A lone tryptophan lay among the leucines and charged side chains of the site studied here, on a GCN5 family acetyltransferase from Actinomycetes. A 91-residue minibinder faced this surface with two helices. All structures and binding outcomes were computer predictions, based on a model's assessment of the interface, and none was measured.

Target sequence: MTAIDIRPATPADTARIAEVWEGAWRDGHVGHIPDELLVHRRSESFISRSAAMIDRTRVAVVAGTIVGFVTLKVDEIEQLMVDAAARGTGVAPALLSDGARRLLAAGHEQPWLAVVTGNARARHFYEREGWRDAGHLDYQAPVEGGTVTVSCRRYELILAG

Starting binder: GVSEEEEEEYEEEKKEHEKLREIKVDYVLKHAELRRKWQEYKEEGNEEKAEEAKEELEKFEKKFRKFDKMYQKKKGKFKKVAKRYKDLVNN

Computed backbone of the complex, before any changes:
Amino acid sequence: MTAIDIRPATPADTARIAEVWEGAWRDGHVGHIPDELLVHRRSESFISRSAAMIDRTRVAVVAGTIVGFVTLKVDEIEQLMVDAAARGTGVAPALLSDGARRLLAAGHEQPWLAVVTGNARARHFYEREGWRDAGHLDYQAPVEGGTVTVSCRRYELILAG
Amino acid sequence: GVSEEEEEEYEEEKKEHEKLREIKVDYVLKHAELRRKWQEYKEEGNEEKAEEAKEELEKFEKKFRKFDKMYQKKKGKFKKVAKRYKDLVNN
């Protein structure tokens, strides 16, 4: 596998980030989230959402192509998305490690993230990567005009042996 | 007001804290790496490699706990220094 280059996102990356996001999001969430949220997650929403988060996002580039990204919000890893073709290649662990390092370096006491309760693949991934299930979370997913509550598990980075 | 001497003491304590935080970050990420390595061998059913990885993880966890105990004490001291400095600046 060639080198993984992780760098800050730029506005020029918006369309590709949205493409990666939509594909990965549908793989992990369809069948596990409220229908109300699905209605708000049309293809167009990923473009506008990608544009809004560029300054908080870093991308993974392999062989000149963006294949994943990580977005941070305060102390949260808000989004971690990897193109299906790049799964199992080390991209997701590299992005997760990059995000965790940045949250810790900024002085945040407890990096965390939310996983939809039914997404077993993601839950196993985070547990393998040194995060632990810290309990139920009613996550307020942003939508136009408000939020939709999604049943999630809070995962916290393990900070001591 | 804040004297030049007080500002210098705060900046020195801040630099030390930031240095220790970078070391803490390295420990946290290495710990996650070692746990992942152990879990991968377990899932593969490679009991010999899993045991070796577990021993490496446990040795690292001892070092990590020792570092973290010292780190938490130093962080607590820095937070007190930072609060005193902030109070001086605001008064």

Each candidate was made from the parent sequence, meaning the best design up to that point, and compared with it. Swaps always refer to the binder.

## Candidate 1

K24R/E61S scored about level with the parent sequence and was not kept. On the binder's first helix, K24 had hydrogen-bonded to the backbone of target L159, which the arginine only grazed. On the second helix, serine gave up the contact between E61 and target G161. Neither interaction appeared essential.

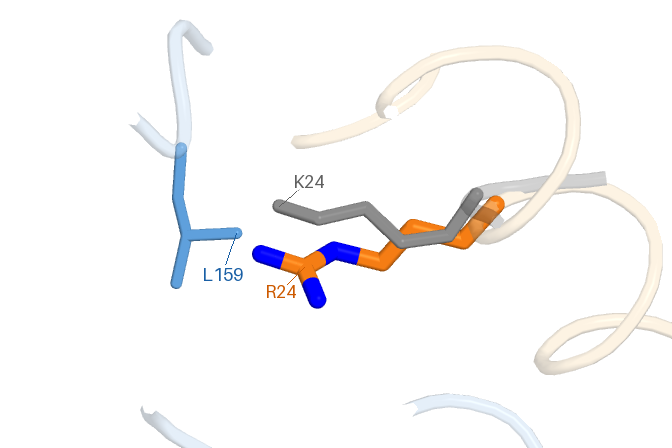
K24R beside target L159, with the old side chain in gray, the new one in orange and the target in blue. The close-ups each come from a single predicted structure, whose polar contacts are dashed; some don't hold up in repeat predictions, and the text doesn't count them.

## Candidate 2

With R21Q/A32I/F64E, predicted affinity fell sharply. In the parent, R21 had hydrogen-bonded to the backbone of target A105, A32 had sat near target E129 and G130, and F64 had rested against target L159 and A160. The candidate could not be placed reliably, so no new contacts explained the loss. Putting a charge where phenylalanine had covered nonpolar residues was one plausible cause.

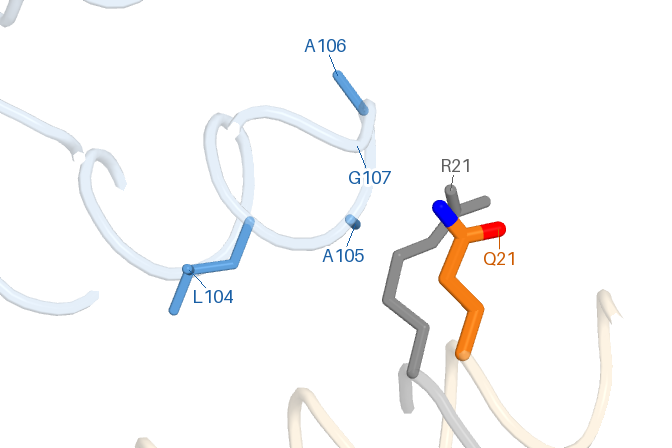
R21Q with target L104, A105, A106 and G107.

## Candidate 3

Q39M/K75Y/K79E scored below the parent sequence. Methionine improved on the slight contact of Q39 by lying against target E127 and R128. On the second helix, however, both lysines lost their salt bridges to target E109, although Y75 formed a hydrogen bond to it. Binder K24 also lost its backbone bond. Removing two positive charges and adding a negative one near a glutamate may have outweighed the new packing.

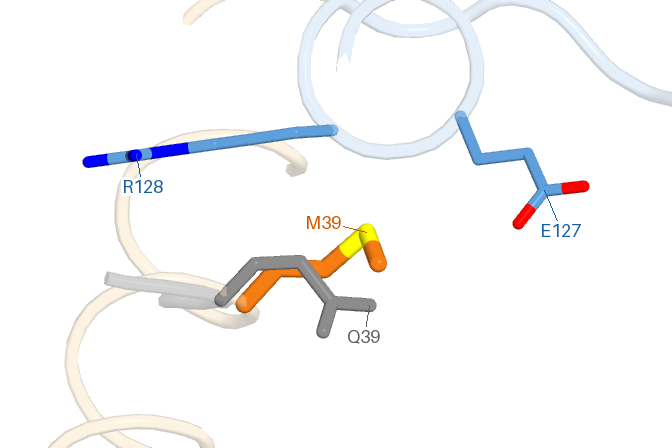
Q39M beside target E127 and R128.

## Candidate 4

Predicted affinity rose with V25I/A32M, which became the parent sequence. Both swaps lay on the first helix. Isoleucine kept the valine's contacts with target R101 and L104 and added A105, while methionine reached target L96 and L157, beyond the range of alanine. Binder L29 and H31 also gained packing, though R21 lost its hydrogen bond. Fuller coverage of nonpolar surface probably explained the gain, but neither swap was tested alone.

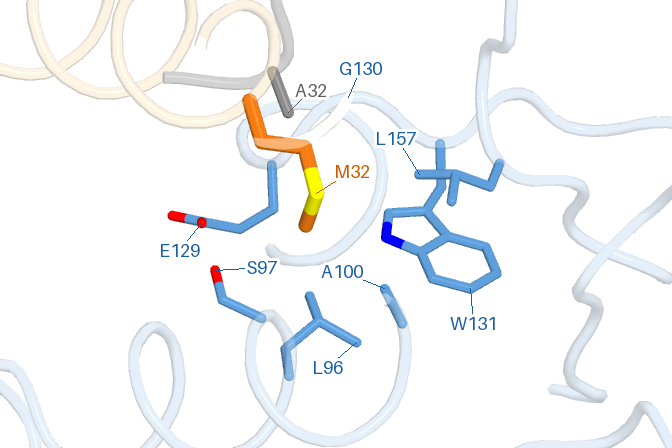
A32M among target L96, S97, A100, E129, G130, W131 and L157.

## Candidate 5

R21L/E43D left predicted affinity essentially unchanged, and the parent stood. Leucine lay against target A105, whereas arginine had contacted G107. Farther along the first helix, aspartate, one carbon shorter than glutamate, lost the salt bridge to target R128. The two effects may have been small, or may have cancelled.

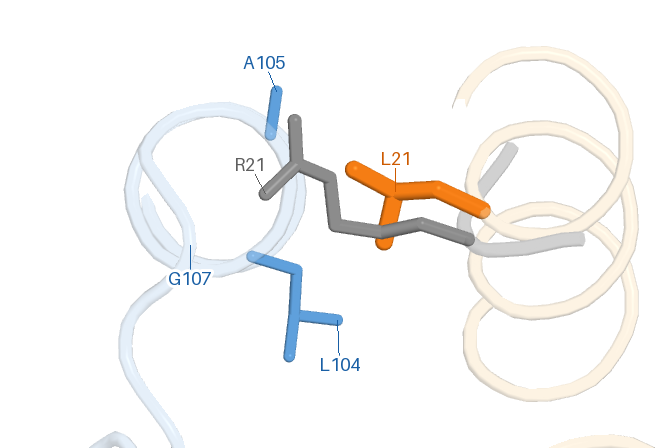
R21L near target L104, A105 and G107.

## Candidate 6

R21M/R36L scored far below the parent sequence. M21 contacted target A105, much as leucine had in the previous candidate. L36 lay against target R128 and E129 but could not replace the arginine's salt bridge to E129. That lost charge pair was the likelier cause, since leucine offered the carboxylate no polar partner.

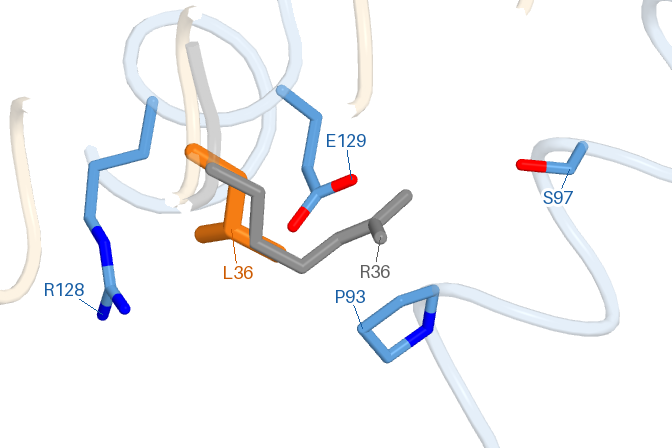
R36L with target P93, S97, R128 and E129.

## Candidate 7

Under R36Q/D68S, predicted affinity fell. Glutamine touched target P93 and E129 but, being neutral, formed no salt bridge. On the second helix, S68 kept the aspartate's contact with target A160 and hydrogen-bonded to the L159 backbone, while binder K24 lost its bond to that residue. The result suggested that polarity alone could not substitute for charge at position 36.

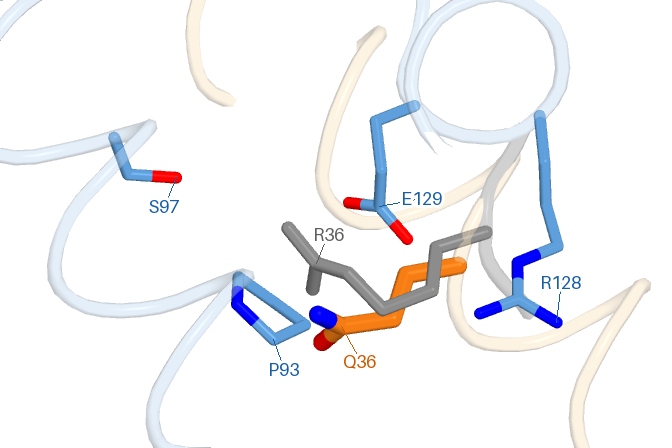
R36Q with target P93, S97, R128 and E129.

## Candidate 8

M32Y/R35M/F64Y brought a large fall in predicted affinity. Y32 met target S97 instead of L96 and L157. M35 touched target G130, giving up the arginine's contact with I158 and its hydrogen bond to the E127 backbone. Y64 gained a bond to the backbone of target L159 but left A160 and G161. The binder also shifted, and its I25 and L29 lost some packing. A rigid ring may have fitted poorly where flexible methionine had lain, although any of the swaps could have contributed.

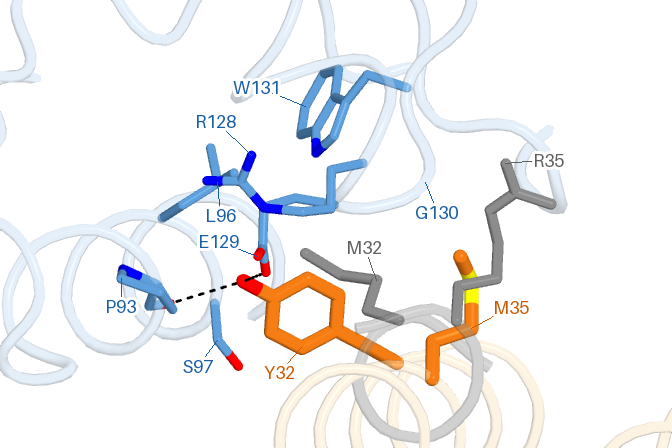
M32Y and R35M among target P93, L96, S97 and R128 to W131.

## Candidate 9

R21L/R35N/E43D/K75L scored above the parent sequence, and all four swaps were carried forward. Where R35 had bonded to the backbone of target E127, asparagine bonded to the backbones of both E127 and R128 and rested on G130. L21 again met target A105, and this time D43 kept the salt bridge to target R128 and added a hydrogen bond to H124. L75 gave up a salt bridge to target E109.

Because R21L/E43D had been neutral, the gain seemed to require R35N, K75L or both. Asparagine offered the clearer rationale, as its short amide suited the exposed backbone at the end of a target helix.

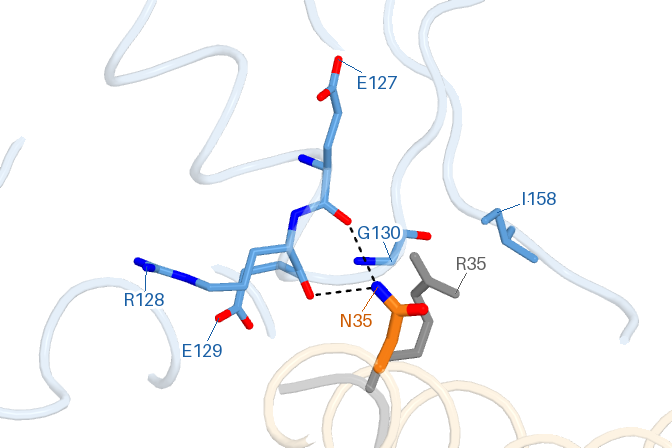
R35N beside target E127 to G130 and I158.

## Candidate 10

Predicted affinity fell steeply with V28I/M32S/D43E/E61Q. I28 touched the same target leucines as valine had, and Q61 gained a contact with target G161. Serine hydrogen-bonded to the backbone of target E129 but abandoned L96 and L157, while E43 kept the bond to target H124 without the R128 salt bridge. Binder L29 and N35 lost some packing as well. Uncovering the leucines probably cost more than one hydrogen bond could repay.

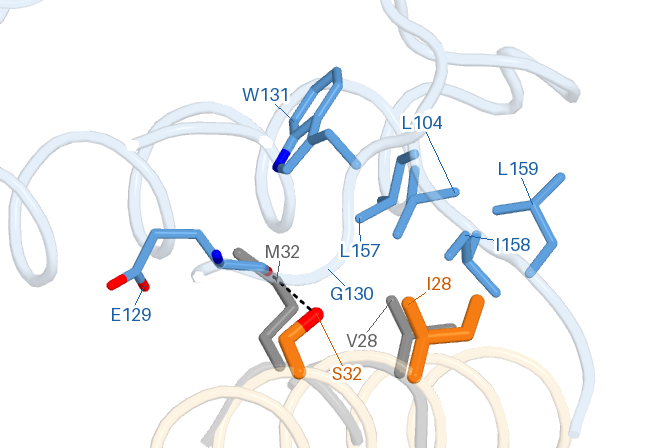
V28I and M32S with target L104, E129 to W131 and L157 to L159.

## Candidate 11

The I25Q/F64M candidate scored below its parent. Glutamine preserved the isoleucine's contacts and added a hydrogen bond to target R101, but methionine made no lasting contact where F64 had covered target L159 and A160. Among other rearrangements, binder V28 moved from target L159 to I158, and binder D43 lost its bond to target H124. Poorer coverage of L159 was a reasonable explanation, though a polar group at position 25 may also have carried a cost.

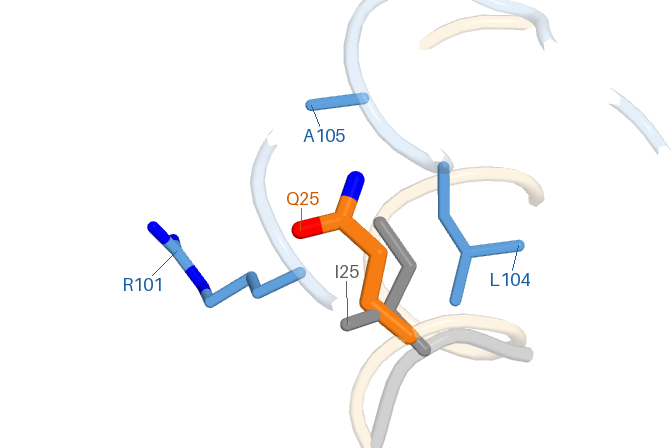
I25Q against target R101, L104 and A105.

## Candidate 12

R36Q/F64V lowered predicted affinity. Q36 retained the main-chain hydrogen bond to target R128, which needed no particular side chain, but lost the E129 salt bridge and the packing against P93 and R128. The smaller V64 reached target L159 but not A160, and binder D43 again lost its hydrogen bond. Both swaps echoed earlier losses, and their shares could not be separated.

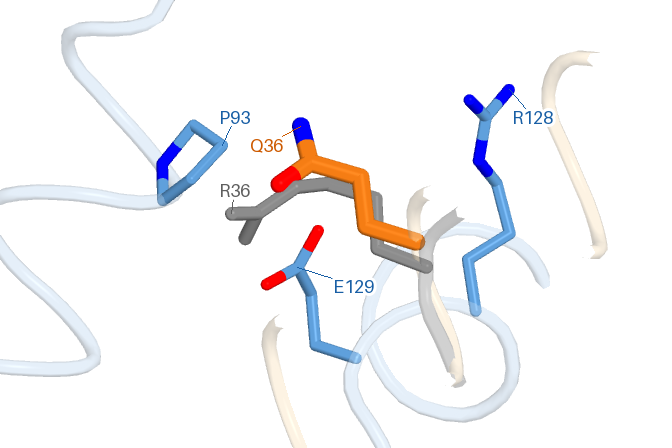
R36Q near target P93, R128 and E129.

## Candidate 13

E22Q/K24N/I25E/E40R scored far below the parent sequence. E22 and E40 had made little or no contact, whereas K24 had bonded to target L159 and I25 had covered target R101, L104 and A105. No dependable binding arrangement emerged, so the cause remained uncertain. Burying a carboxylate in place of isoleucine would be expected to be costly, even near an arginine.

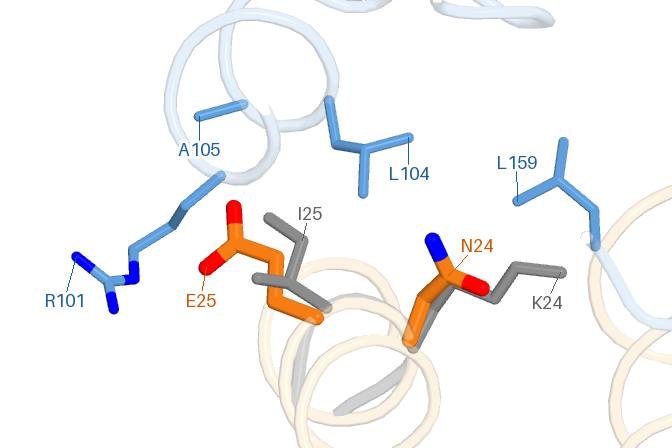
I25E and K24N with target R101, L104, A105 and L159.

## Candidate 14

A fall in predicted affinity followed E22W/L29Q/R65S. Tryptophan created contacts with target R101 and A105 from a previously unengaged position. Q29 exchanged the leucine's packing against target S97 and R101 for a hydrogen bond to S97, and position 65 remained marginal. The loss of L29 packing seemed the likeliest cause, and the added ring did not rescue the candidate.

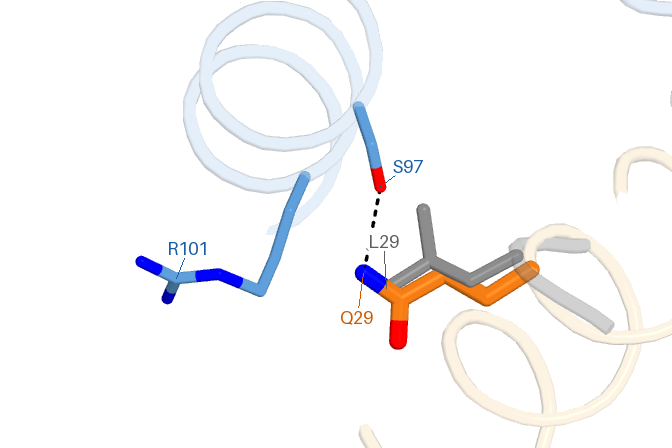
L29Q beside target S97 and R101.

## Candidate 15

K24Y/Q39W/E40N scored above the parent sequence and replaced it. Q39 had rested only on target R128, whereas tryptophan spread across H124, E127 and R128. Y24 lost the lysine's bond to the backbone of target L159, and N40, like the glutamate before it, only brushed target R128. The broad indole ring, able to cover a histidine and the aliphatic parts of charged side chains, was the probable source of the gain, though it was not tested alone.

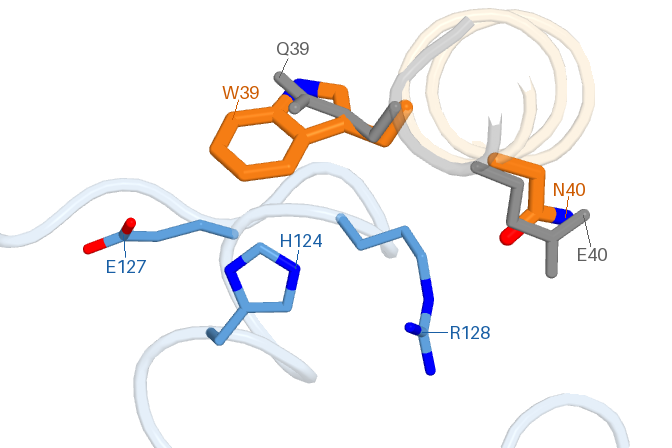
Q39W and N40 in place of E40 (E40N), beside target H124, E127 and R128.

## The resulting design

Candidate 15 was the best design overall and scored far above the start, with a confidently predicted interface. It carried R21L/K24Y/I25/A32M/R35N/Q39W/E40N/E43D/K75L, with I25 coming from the V25I swap.

Final binder: GVSEEEEEEYEEEKKEHEKLLEIYIDYVLKHMELNRKWWNYKDEGNEEKAEEAKEELEKFEKKFRKFDKMYQKKLGKFKKVAKRYKDLVNN

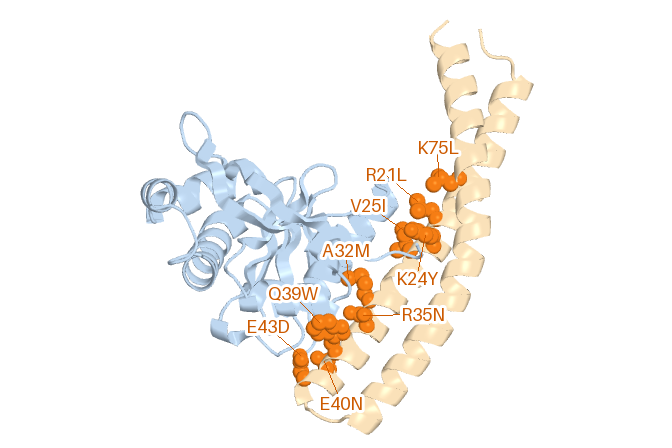
The final complex, with the target in pale blue, the binder in pale orange and side chains that differ from the start as orange spheres.

The predictions favored a nonpolar stripe on the binder's first helix, with I25, V28, L29 and M32 covering target L96, R101, L104, L157 and L159. F64 completed it from the second helix, over target L159 and A160. Around target H124 to G130, they favored a short amide at binder position 35 for backbone hydrogen bonds, arginine at 36 to pair with target E129, a broad aromatic ring at 39, and aspartate at 43 for target H124 and R128. Binder K79 retained a salt bridge to target E109, while the lysines at 24 and 75 appeared dispensable.

The predictions disfavored polar or charged replacements at binder positions 25, 29 and 32, including the bulky tyrosine at 32, and every tested replacement of R36 or F64. Because swaps always came in groups, these preferences remained inferences, but candidates that traded nonpolar packing for a new hydrogen bond repeatedly scored below their parents.